# Editing a helical minibinder against a bacterial peroxiredoxin

The chemical problem at this site is how to cover a surface that is both greasy and charged. On this bacterial thioredoxin-dependent peroxiredoxin, exposed proline, valine and methionine side chains lie among arginines, lysines and an aspartate, so a binder must bury nonpolar surface without stranding charges. All structures and binding effects here are model predictions, and experiments could disagree.

Target: MDFSLPITSGGEFKLSELTKPLVLFFYPRDNTPGCTVENQDFSRLYPEFIKAGYEVLGISRDKHITHCNFQKKHALTHQLLADPEETVCNLFNVMKDKTMYGKPVRGIERSTFILDKEKNIIKEWRKVTVDNHAEEVLEFIKSLG

Starting binder: DEKEELEEELYYVKIVMAYIEAIIEFLAELLEKYPGSKDAPEIKKIYNRMLRLHEIFFELKEALESQLN

A model of the two together, with the target as the first chain:
């Protein structure tokens, strides 16, 4: 699989050009309390992911400039991918539609994927709850060896 | 009419979200100031529930805004 999206470090991120395994976490929206906590947890643990040889990228439907401001505001150590067209969200099948109090709701179902160097999904978490999630992902990676 | 109902619902959803945000901030302060409290585990559970509740209301807010555009 391959995709290309704007990345907070500048320019476009192209998955096929990445030479290391990847933790890719999808979250609903920048600047909401839950998504802020999730990003801060991954940011705090980012050095451990790098030490294990993994890249970590967050992705949501927010615009690139929104991601840049969010990253700066919280001094996040990892980069963010902007997917406002839902292209990559649909590629990973993380969009869900539901009804709440009679109203249609469409959004990202919080999900995390681990891709190997060949871009195969080797692990996925769906319907993620934020509490201890980044730690759980790191523990899984360390268990691989 | 339906537009007026949607606008009223959006108004109240935003108010509820503001209250949830205030609760989140308060609980975060308690957890920071008193991390060793015997009540900290229960406070953290409530905090995480408020994060999820805010997310639900945020999704509803976006759905209402989309219908009004």

The 69-residue binder works mainly through its second helix, which holds every edited position from 44 onward. Its L51, H54, I56 and F58 rest on the target, while E55, E59 and E62 pair with target R110, K98 and R29, respectively. From the first helix, I24 touches target P33 and E9 pairs with target K103.

Each mutant is built on, and compared with, the best design so far: the incumbent.

## E9D, L51F and I56M

These edits modify both helices, and predicted affinity falls sharply. In the incumbent, L51 sits against target P33, G34 and V37, I56 against M100, and E9 against K103. The mutant has no reliable pose, so its contacts cannot tell us which edit is responsible. The starting design stays.

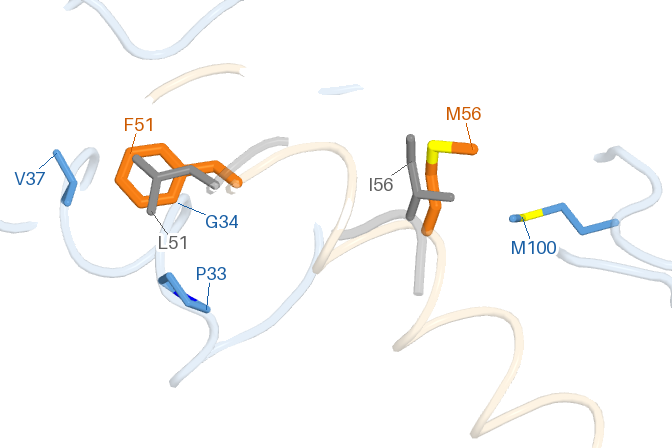
L51F and I56M near target P33, G34, V37 and M100, with old side chains gray, new ones orange and target residues blue. Only one of the repeated predictions is pictured each time, with dashes for its possible hydrogen bonds; a bond that most other predictions lack is treated as absent in the text.

## E9T, I56P and E62K

Swapping in E9T, I56P and E62K is expected to leave a much weaker binder, again without a trustworthy pose. Each edit is suspect: threonine gives up the salt bridge to target K103, proline disrupts helices, and lysine puts a positive charge where an acid paired with target R29. None is kept.

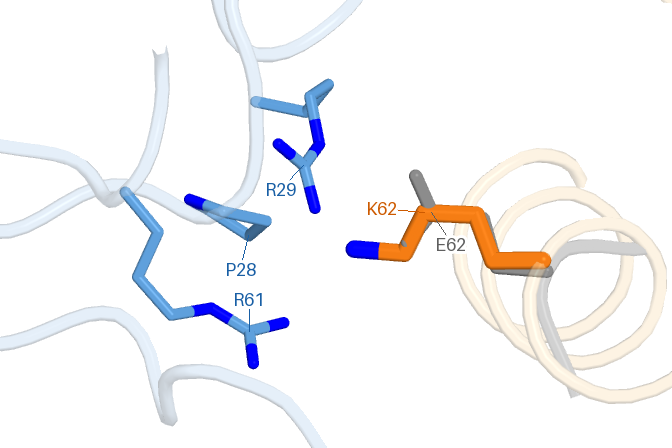
E62K laid onto the earlier design's pose, near target P28, R29 and R61.

## I56D

The I56D mutant shows improved predicted binding and becomes the incumbent. Both isoleucine and aspartate lie against target M100, so the contacts alone do not explain the gain. Possibly an acid is more comfortable than a hydrocarbon near target K98.

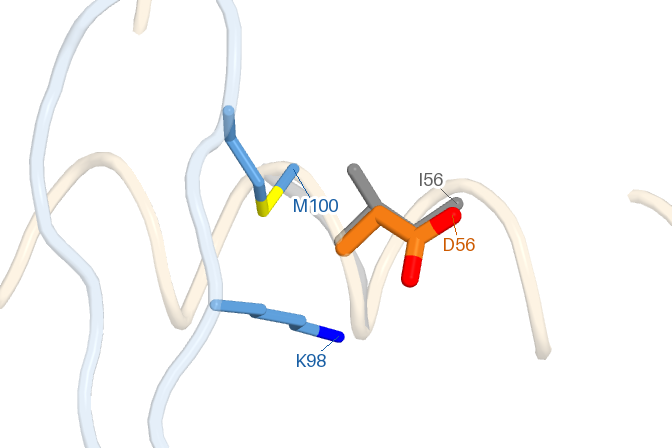
I56D beside target K98 and M100.

## N48E, E59L and E62V

Following N48E, E59L and E62V, the binder is predicted to bind far more weakly. Binder 48 trades a hydrogen bond to target D131 for a like-charge encounter. L59 spreads over target V105, R106 and G107 but cannot pair with K98, and V62 hardly reaches R29. The extra packing seems poor payment for two salt bridges, and the incumbent stays.

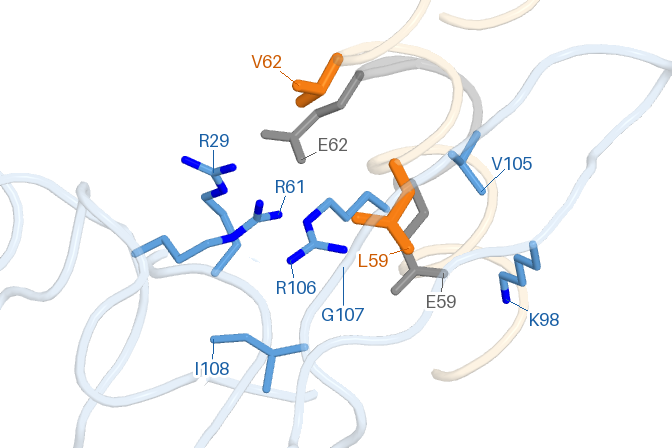
E59L and E62V among target R29, R61, K98 and V105.

## L6D, D56E and F58M

With L6D, D56E and F58M, computed affinity stays about where it was. In the first helix, D6 turns a glancing contact with target K103 into a salt bridge, while E56 still rests on M100. M58 keeps target T32 but loses R29, and binder N48 loses its hydrogen bond. Gains and losses may cancel; nothing carries forward.

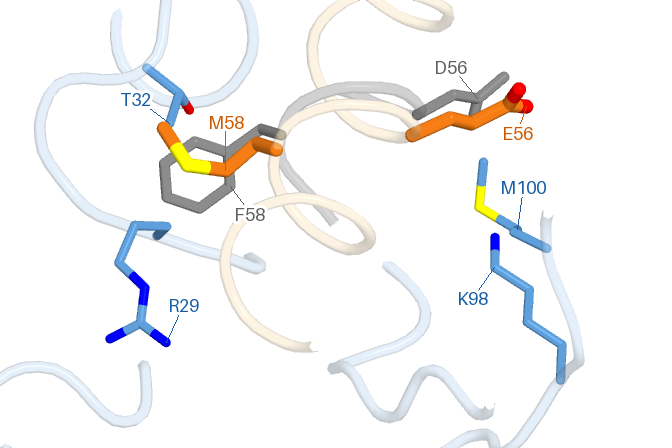
F58M and D56E with target R29, T32, K98 and M100.

## N48D, L51V and E55D

These three edits shorten or acidify second-helix side chains, and predicted affinity falls. D48 leaves target D131 for T129, and the smaller V51 keeps G34 but loses P33. D55 preserves the bridge to target R110, although binder E59 loses K98. Despite some new packing elsewhere, those losses may explain why the incumbent holds.

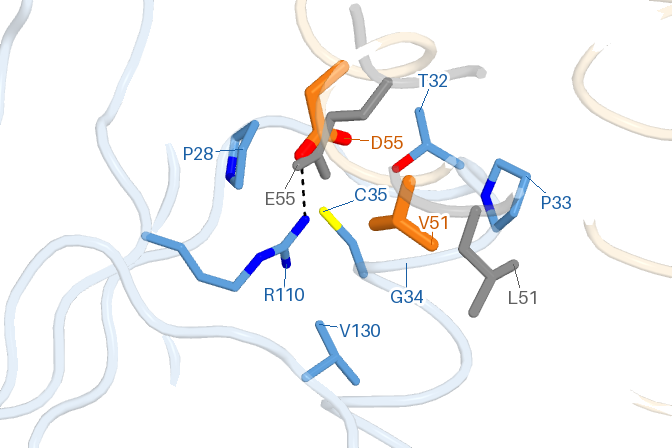
E55D and L51V near target P28, P33, G34 and R110.

## K44R

Swapping in K44R should leave an about equally good binder, by the prediction. Lysine and arginine both only graze target D131 here, so the same charge in a new shape gains no evident grip. K44 stays.

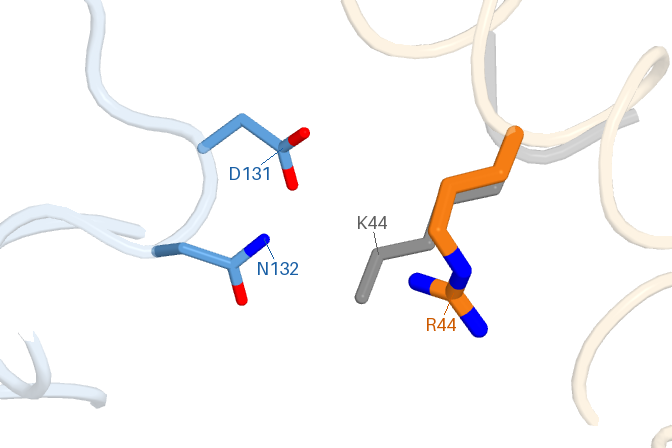
K44R near target D131 and N132.

## E55L, F58D, E59V and L60F

This mutant shows reduced predicted binding. L55 and V59 still touch target P28 and V105 but surrender the salt bridges to R110 and K98. D58 gains one to target R29, and F60 covers the same M100, Y101 and K103 as leucine. One new ion pair apparently cannot replace two, and the edits are dropped.

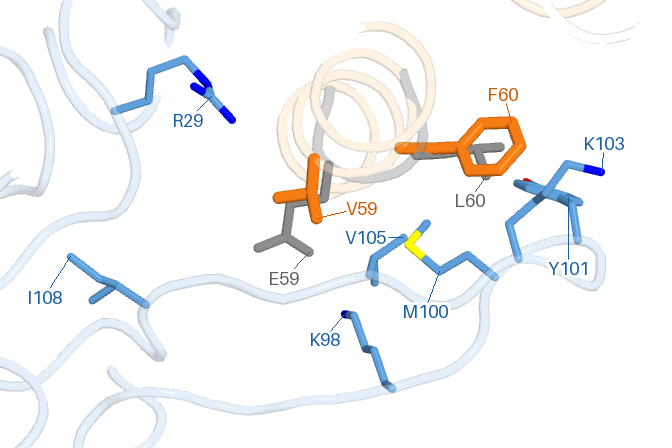
L60F and E59V near target K98, M100, Y101, K103 and V105.

## E55D, F58A and E59D

Following E55D, F58A and E59D, the binder is predicted to bind far more strongly, making this the incumbent. D55 keeps target R110, A58 touches R29 but no longer T32, and D59 now bridges both R29 and K98. Binder N48 shifts from target D131 to T129, R52 hydrogen-bonds to T129, and K44 settles against D131.

Removing the phenyl ring may let the shorter acids sit closer to the basic patch. No edit is isolated, though, and E55D also appeared in a losing mutant.

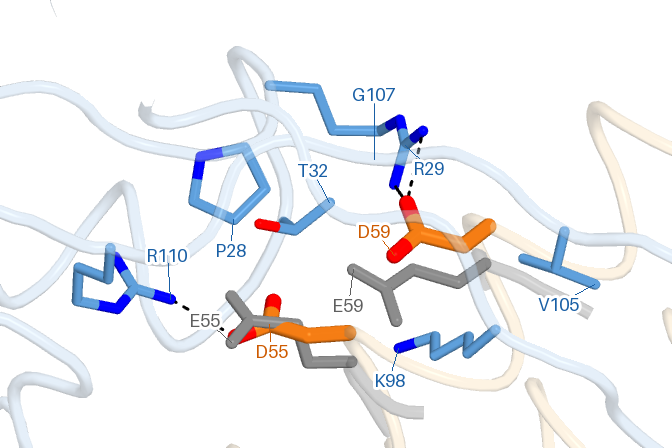
E59D and E55D among target P28, R29, K98, V105 and R110.

## L51F, D59L and L60F

With L51F, D59L and L60F, predicted affinity drops steeply. F51 reaches only the target P33 and G34 that leucine already covered, and F60 loses V105. L59 touches target V105 and G107 but abandons both salt bridges, which looks like the likeliest cost. The incumbent stays.

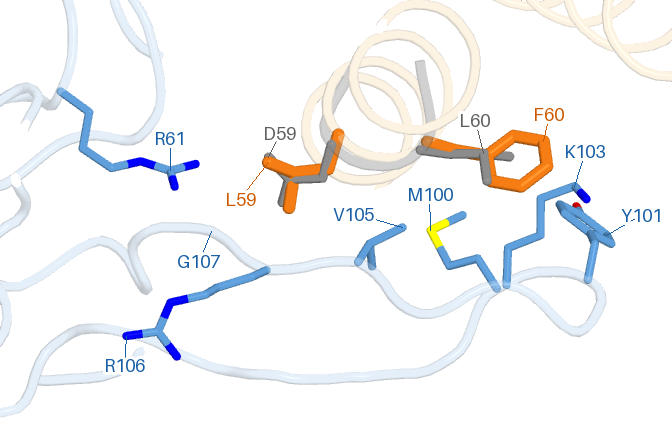
D59L and L60F near target M100, Y101, K103, V105 and G107.

## E9W, D55Q and D59Q

These edits neutralize three binder acids, and computed affinity falls a long way. The old side chains paired with target K103, R110, R29 and K98. Lost charge is a plausible cause, but the mutant cannot be placed with confidence, and tryptophan's bulk could also matter. It is discarded.

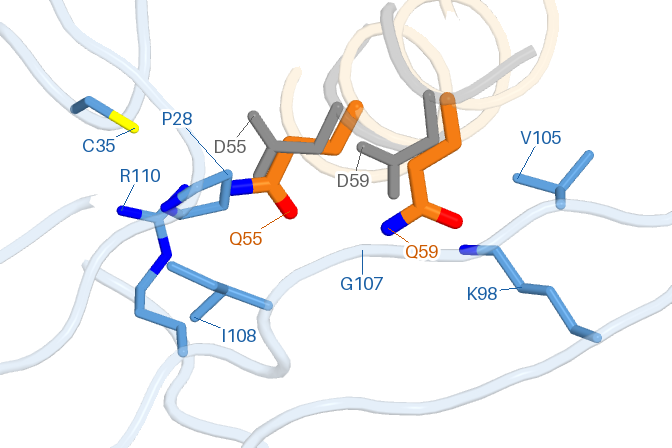
D59Q and D55Q laid onto the earlier design's pose, near target K98, V105 and R110.

## E5A

Swapping in E5A is expected to leave binding essentially equal. Neither residue at this first-helix position makes a lasting target contact, and a new touch between binder D55 and target P28 makes no evident difference. E5 stays.

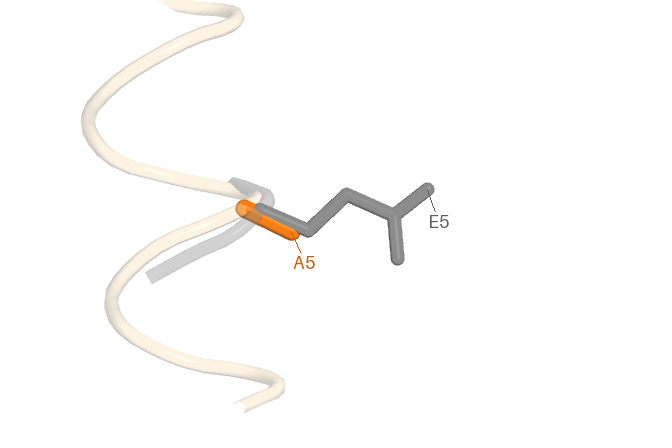
E5A, with no target residue close enough to draw.

## E29G

The E29G mutant shows about unchanged predicted binding. This first-helix position is off the interface before and after. Glycine usually costs helix stability, but no binding penalty is apparent, and the incumbent is retained.

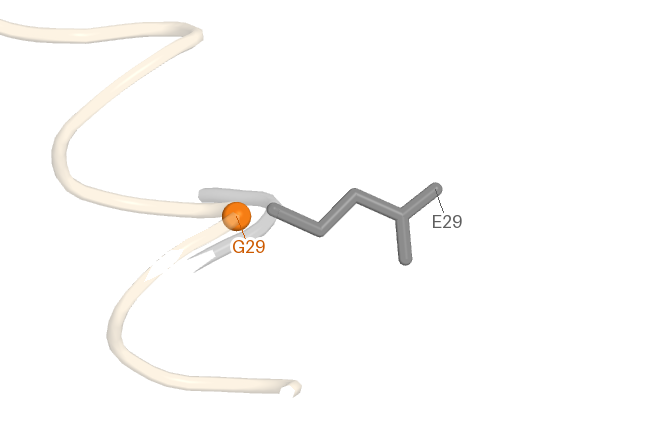
E29G, with no target residue within drawing range.

## F57H

Following F57H, the binder is predicted to bind about as strongly as before. Phenylalanine only leans on target Y101, whereas histidine hydrogen-bonds to it and reaches M100 too. The binder also gains a backbone hydrogen bond from A58 to target R29, but loses R52's bond to T129 and D59's touch on V105. That looks like an even trade, and the edit is not adopted here.

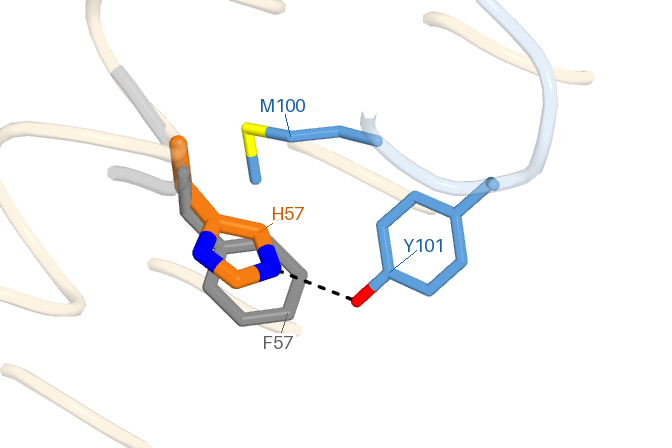
F57H beside target M100 and Y101.

## K44H, D59S and L64E

With K44H, D59S and L64E, modelled affinity falls heavily. H44 hydrogen-bonds to target D131, and E64 lies against K103 as leucine did. S59 offers just a hydrogen bond to target R29 in place of two salt bridges and the V105 contact, again suggesting that this position needs a charge. The incumbent stays.

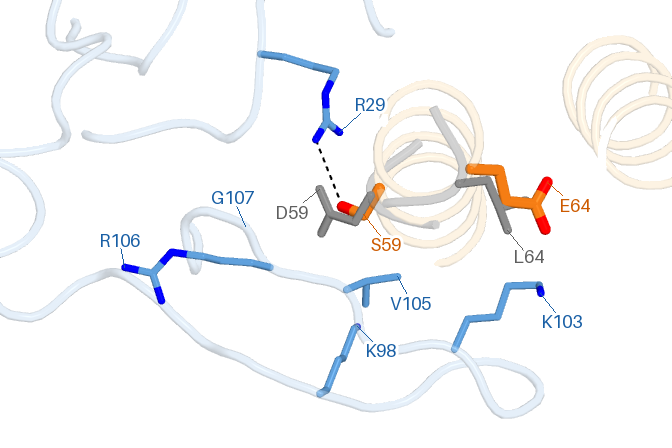
D59S and L64E near target R29, K98, K103 and V105.

## E9Q, E25Q, H54Y and F57H

These four edits span both helices, and predicted affinity rises, giving a new incumbent. Q9 swaps its salt bridge to target K103 for a hydrogen bond, and Q25 remains off the interface. Y54 covers target T32 and P33 as histidine did, H57 again bonds to Y101, and binder D55 gains a hydrogen bond to T32.

Since F57H alone was neutral, the gain presumably involves the other edits. Tyrosine's larger ring is a candidate, but it is never tested alone.

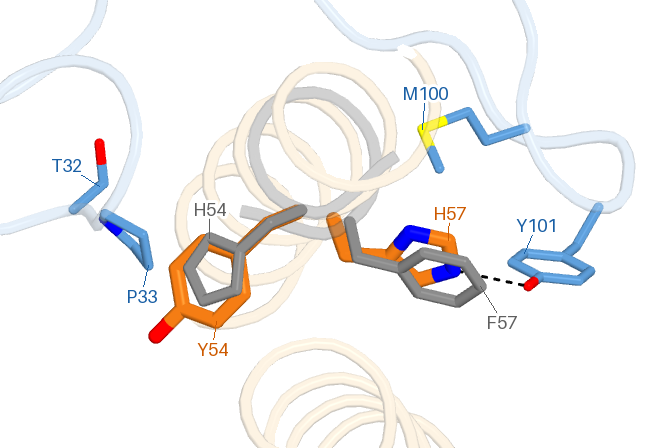
F57H and H54Y with target T32, P33, M100 and Y101.

## K44R on the new incumbent

Swapping in K44R is again expected to leave an equally good binder. Lysine now forms a salt bridge with target D131, and arginine simply reproduces it. Binder R52 regains its hydrogen bond to target T129 without clear benefit, so K44 stays.

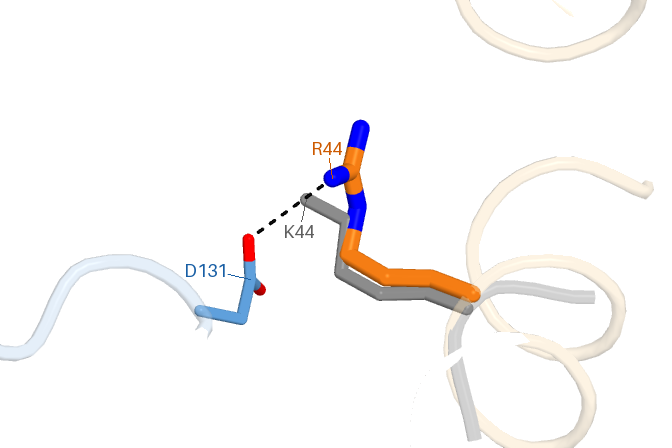
K44R beside target D131.

## The resulting design

The best design carries E9Q, E25Q, H54Y, E55D, I56D, F57H, F58A and E59D. It is predicted to bind far better than the start, with a confidently modelled interface.

Final binder: DEKEELEEQLYYVKIVMAYIEAIIQFLAELLEKYPGSKDAPEIKKIYNRMLRLYDDHADLKEALESQLN

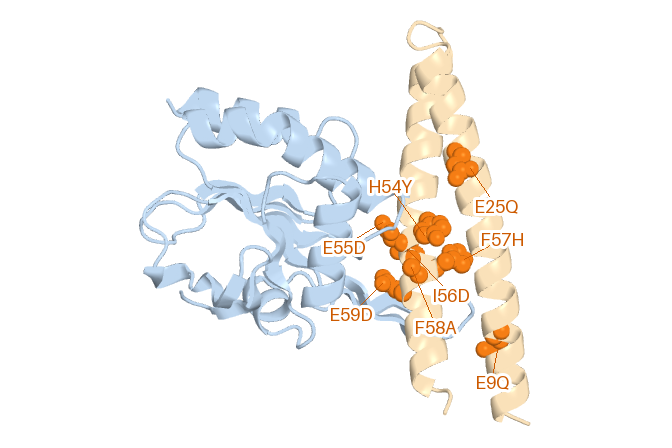
The whole final complex, with the target pale blue, the binder pale orange and side chains that differ from the start as orange spheres.

## What this target wants

The predictions favor a row of acids on the binder's second helix. In the final model, D55 pairs with target R110, D56 with K98, D59 with R29, R61 and K98, and E62 with R29 and R61. The favored design has short aspartates at 55, 56 and 59 around a small alanine at 58, though only I56D improves things in isolation.

Around those charges, the models favor leucine at binder 51 and an aromatic ring at 54 over target P33, plus leucine at 60 against M100, Y101, K103 and V105. Binder 57 accepts phenylalanine or histidine, 44 accepts lysine or arginine, and 9 can be a neutral hydrogen-bonding residue. The edits at 5 and 29 make little difference.

Above all, the predictions argue against removing the charge at binder 59: every such mutant fares worse, albeit always with other edits present. They also discourage removing the acids at 55 and 62, placing an acid at 48 near target D131, or resizing the leucines at 51 and 60.